The target is an EthD domain-containing protein from Pseudomonadota.

Target sequence: MRKKTMKDSVRGMLLVASDIAPEDQHDFNKWYDQEHVEERVRMPGVISAARYIAVAGAPQYLALYWAESLEVFSGPAYTQAFIHQTPWSLQTLPKMRSPLRRIGTVHAHAGMGSGGWVGTLPLAEGVDIESLAARCTALAEQLADDISFVQSYVIQPVDALSKPLPLEDLAARKMQPLLIIESRTHESNQSAMERAAQWLEVDISRSARYQLAWKLSAAELR

Starting minibinder sequence: MELTEDEEKERELRELAEELKEAIDELLEENPDASYEEIAEELVERFSEEELYRAVYFAAEAGIGPDDTEQAEVTKALLELLVRRARRRARR

Every structure and outcome here is a computed prediction, and none has been checked by experiment.

We begin with Y53L+A62K, both in the binder's third helix, and the design ranks higher. Tyr53 rested against the target's Pro94, whereas the smaller leucine meets the target's Leu90, a natural hydrophobic partner. Ala62 had no lasting contact, but lysine reaches far enough to hydrogen bond with the target's Thr79. Either change could explain the gain, and both enter the working design.

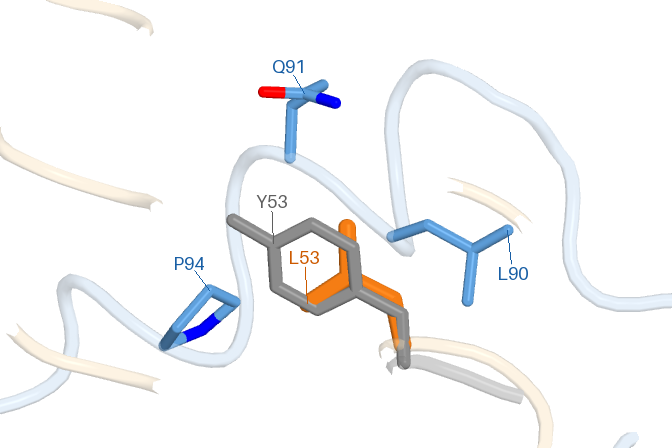
Y53L beside Leu90, Gln91 and Pro94, with the old side chain in gray, the new one in orange and target residues in blue. Dashes in these pictures mark polar contacts in a single prediction; some don't hold up in repeat predictions, and the text doesn't count them.

The next step, K76I+V83M in helix 4, ranks far lower. Lys76 lay against the target's Leu167, and Val83 against its Pro94 and Lys95. The mutant cannot be placed reliably on the target, so we have no new contacts to interpret. We keep lysine and valine.

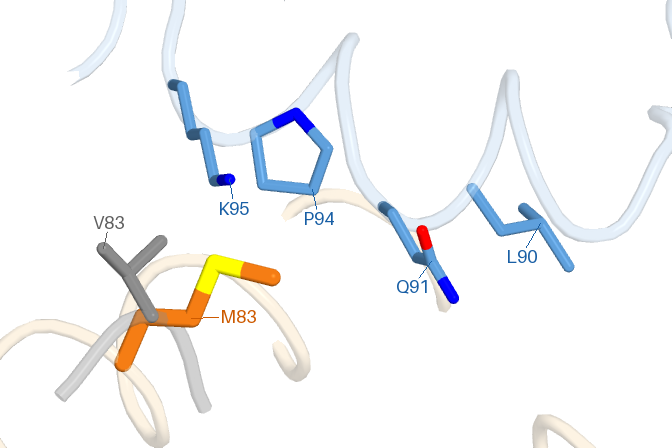
V83M with target residues Leu90, Gln91, Pro94 and Lys95.

With E50Y+L79F, predicted affinity falls sharply. In helix 3, Glu50 only grazed the target's Leu90, and tyrosine makes fuller contact. In helix 4, Phe79 touches the same target residues as leucine did: Pro94, Pro166 and Leu167. Meanwhile, the binder's Arg54 loses its hydrogen bond to the target's Gln85 backbone. Perhaps the added bulk shifts the fit. Neither mutation stays.

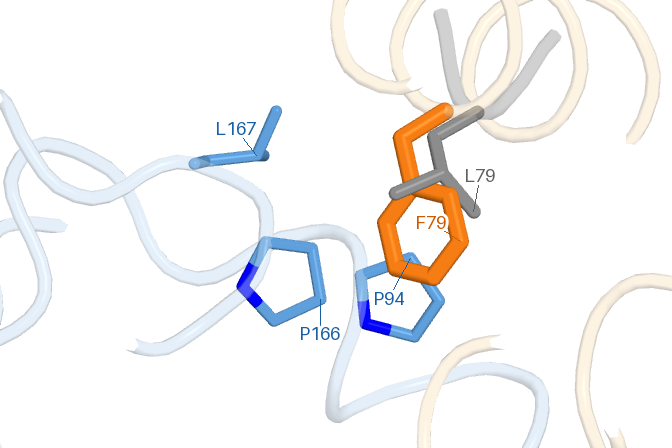
L79F among the target's Pro94, Pro166 and Leu167.

Now take D6Y+R87W, which is predicted to be severely damaging. Asp6, in helix 1, hydrogen bonded to the target's Gln80 and His84, while Arg87, in helix 4, formed salt bridges with its Glu23 and Asp24. Tryptophan offers those acids no positive charge, a plausible cost, but no dependable binding arrangement emerges to show us. The pair is dropped.

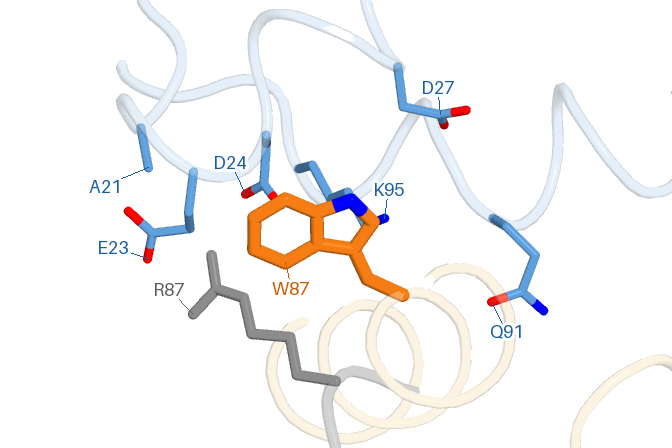
R87W overlaid on the earlier design's pose, near target residues including Glu23 and Asp24.

E10M+Y57M is computed to be strongly unfavorable. In helix 1, Met10 touches the target's Ile83 just as glutamate did. In helix 3, Tyr57 spanned the target's Leu93, Pro94 and Pro166, and methionine lets go of Pro94. Aromatic rings often stack well against prolines, so a flexible chain may be a poor substitute, although Met10 could share the blame. The working design stands.

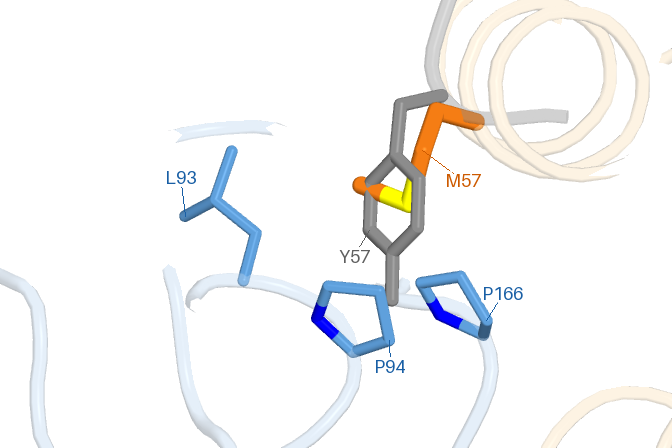
Y57M against the target's Leu93, Pro94 and Pro166.

Our next step is R54Q+G63F, and it ranks much lower. Arg54, in helix 3, both bonded to the target's Gln85 backbone and leaned on its Leu90. Gly63, in a binder loop, just brushed the target's Lys163. Glutamine may lack the reach, or the loop may need glycine's flexibility, but the modelled complex is too uncertain to tell. We keep neither.

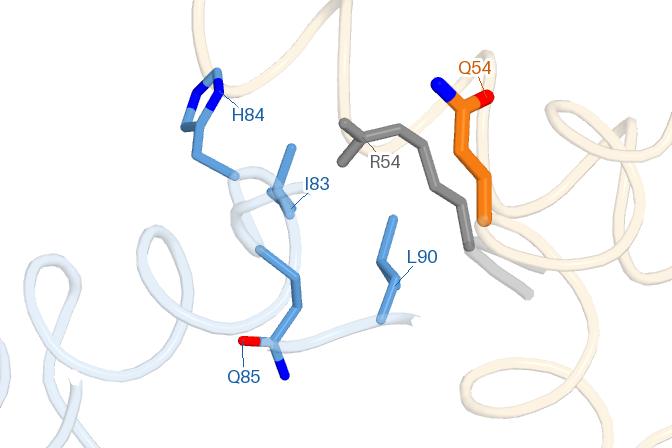
R54Q near target residues Ile83, His84, Gln85 and Leu90.

For F58L+G63D+R89S, predicted affinity falls. Asp63 gains a salt bridge to the target's Lys163, and the binder's Glu50 and Arg54 gain contacts with the target's Leu90 and Ile83 backbone, respectively. However, shrinking Phe58 in helix 3 nearly removes its contact with the target's Phe82, and Ser89 in helix 4 loses arginine's faint touch on the target's Gln91. Lost aromatic packing or a stiffer loop may outweigh the gains. All three are set aside.

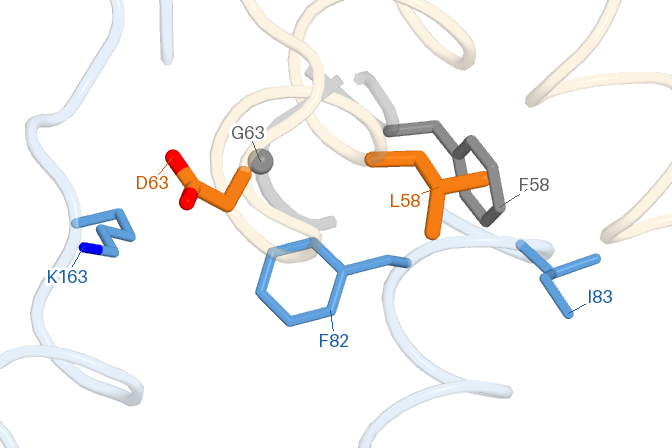
F58L and G63D with the target's Phe82, Ile83 and Lys163.

Then comes V44T+A59G, predicted to be advantageous. Neither position, in helices 2 and 3 respectively, holds a contact with the target before or after. The binder's Phe58, next to the new glycine, does gain contact with the target's Ile83. A subtle repositioning might be responsible, but direct contacts do not explain the result. Both mutations join the working design.

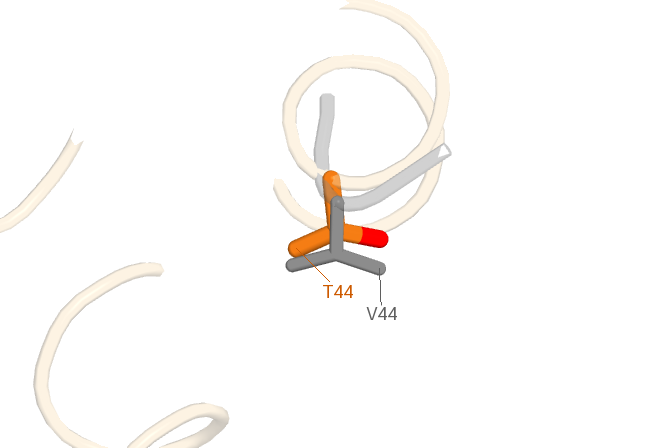
V44T in the binder, with no target residue near enough to draw.

D25E+N31H leaves the ranking essentially unchanged. These binder positions, in helix 1 and a loop, engage the target in neither form, which fits the neutral result. The binder's Lys62 loses its packing against the target's Thr79 at no evident cost. We continue without this pair.

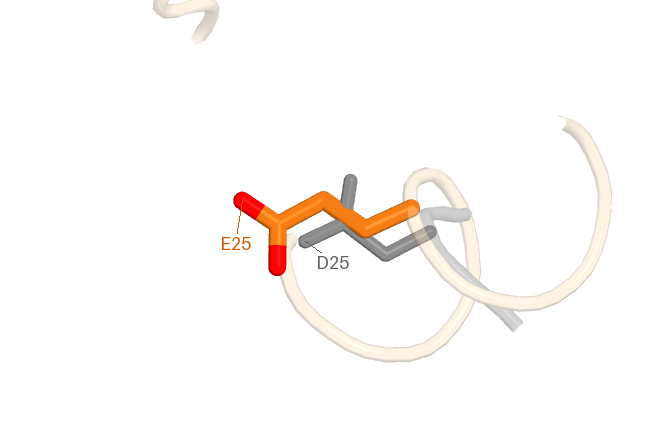
D25E in the binder, with no target residue close enough to show.

A60W+A72F is predicted to be tolerated, ranking about level. Ala60, in helix 3, touched the target's Pro166, and tryptophan extends across Pro164 and Leu165 as well. In helix 4, Ala72 skimmed the target's Leu170, while phenylalanine settles against both it and Glu168. The binder's Leu79 also picks up the target's Pro166. Covering more of this stretch brings no computed benefit, so the alanines remain.

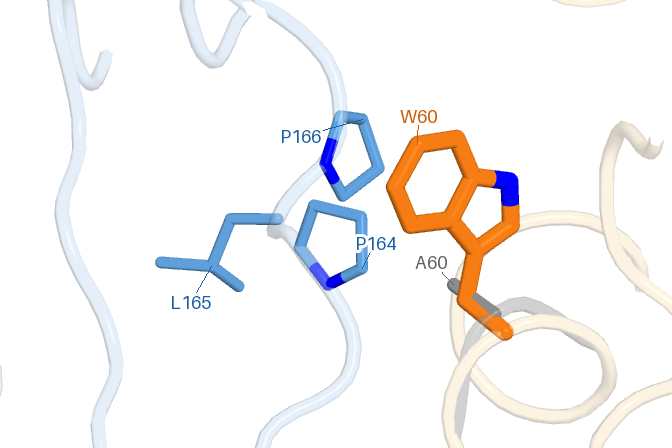
A60W along the target's Pro164, Leu165 and Pro166.

With L53F+E61M, the design ranks far lower. Phe53 trades the target's Leu90 for Pro94, where the original tyrosine sat. Glu61, in helix 3, lay against the target's Phe82 and formed a salt bridge with Arg101 on a target strand. Methionine preserves only the packing. The missing charge pair is a likely cost, though Phe53 may contribute, and a new bond from the binder's Arg54 to the target's Ile83 backbone does not compensate. Both are discarded.

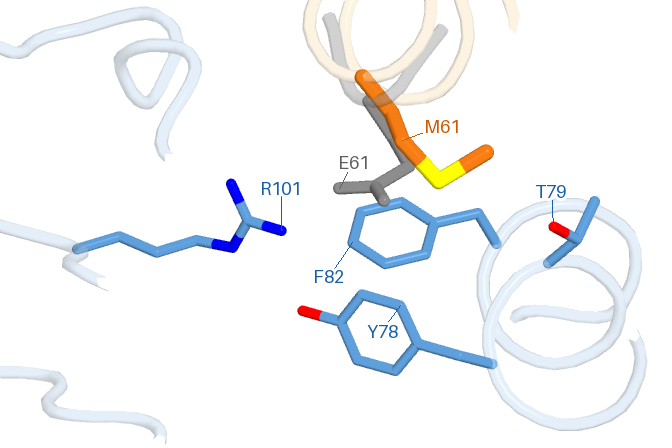
E61M beside target residues Tyr78, Thr79, Phe82 and Arg101.

The step E61Y+L79W is computed to be highly unfavorable. Tyr61 contacts the target's Tyr78, Thr79 and Phe82 and hydrogen bonds to Thr79, but gives up the Arg101 bridge. Trp79 adds the target's Pro166, and the binder's Leu53 reaches Pro94. Yet the binder's Tyr57 and Ala60 both lose Pro166, and its Phe58 loses the target's Ile83. Large rings may be displacing their neighbors, and we leave them out.

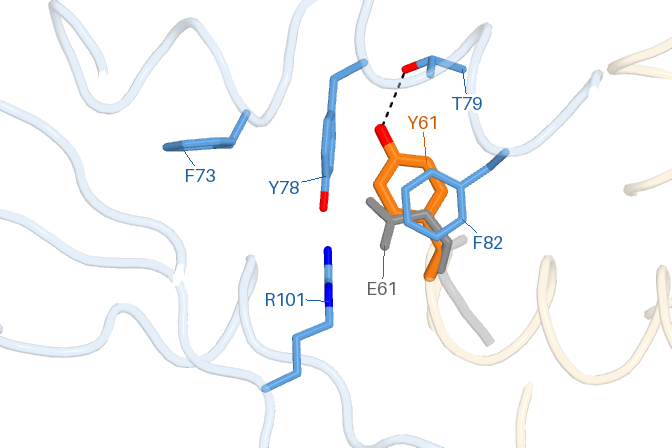
E61Y amid the target's Phe73, Tyr78, Thr79, Phe82 and Arg101.

With D6F+T75I+E80R, predicted affinity rises. Phe6 gives up aspartate's hydrogen bonds to the target's Gln80 and His84, and lies across Thr79, Gln80 and Ile83 on a target helix. Burying that partly nonpolar surface may be worth more than the bonds. Binder positions 75 and 80, in helix 4, make no persistent target contact either way, though they could act indirectly. All three are carried forward.

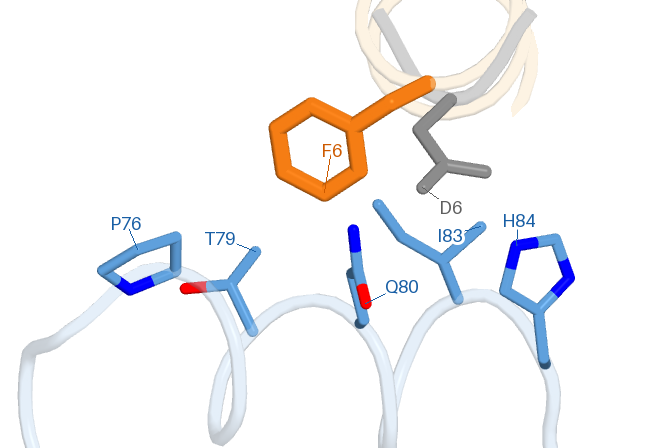
D6F with target residues Pro76, Thr79, Gln80, Ile83 and His84.

L13F+R54G+E61F is predicted to be very damaging. In helix 1, Phe13 retains leucine's contact with the target's Ile83. Gly54 loses the bond to the target's Gln85 and most of the Leu90 contact, and may loosen its own helix. Phe61 meets the target's Tyr78, Thr79 and Phe82 but cannot pair with Arg101, while the binder's Lys62 releases Thr79. Extra packing seems not to replace these polar links, so the working design is unchanged.

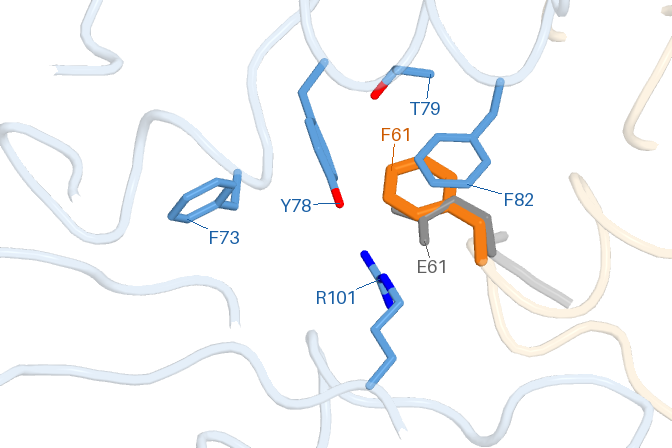
E61F near the target's Phe73, Tyr78, Thr79, Phe82 and Arg101.

Now consider F6Y+K9M+Y57M, which ranks much lower. Tyr6 exchanges the target's Thr79 and Ile83 for His84, while Met9, also in helix 1, keeps lysine's contacts with Ile83 and His84. Met57 loses the target's Pro166 and tyrosine's hydrogen bond to the Leu93 backbone. The binder's Leu53 gains the target's Pro94, but its Phe58 loses Ile83. Methionine again covers only one of the two prolines, suggesting that the ring at 57 matters, though its effect is not isolated. None is kept.

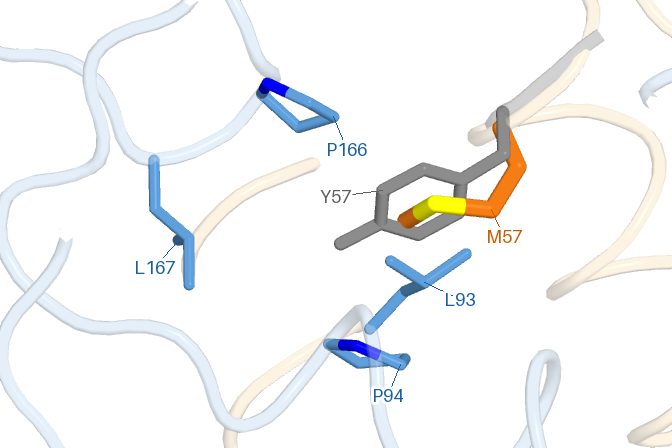
Y57M with target residues Leu93, Pro94, Pro166 and Leu167.

The best design overall therefore carries D6F+V44T+Y53L+A59G+A62K+T75I+E80R. It ranks far higher than the start, and its interface is predicted with confidence.

Final sequence: MELTEFEEKERELRELAEELKEAIDELLEENPDASYEEIAEELTERFSEEELLRAVYFGAEKGIGPDDTEQAEVIKALLRLLVRRARRRARR

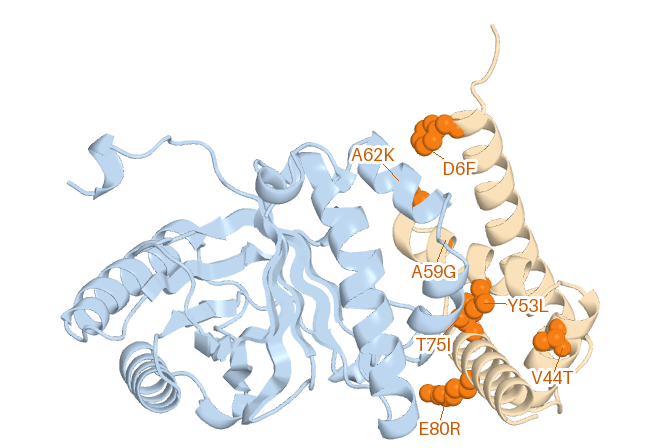
The final complex, with the target in pale blue, the binder in pale orange and side chains changed from the start as orange spheres.

So what does this target want? The predictions favor well-fitted nonpolar packing over two regions. Around the target's Phe82 and Ile83, the binder supplies aromatic Phe6 and Phe58, together with Leu13. Across the target's Leu90, Pro94, Pro166 and Leu167, it supplies Tyr57, with both a ring and a hydrogen bond, and the moderately sized aliphatic Leu53, Val56, Leu79 and Val83.

They also favor polar partners on the binder: acidic Glu61 for the target's Arg101, basic Arg87 for its Glu23 and Asp24, and the long donors Arg54 and Lys62 for its Gln85 backbone and Thr79. Because the mutations came in groups, these individual roles remain inferences.

The predictions argue against trading Glu61, Arg54 or Arg87 for uncharged residues, putting methionine at binder position 57, or enlarging Leu79 to an aromatic ring. Added contact alone is not enough, and the favored designs gain it while keeping the salt bridges and backbone hydrogen bonds in place.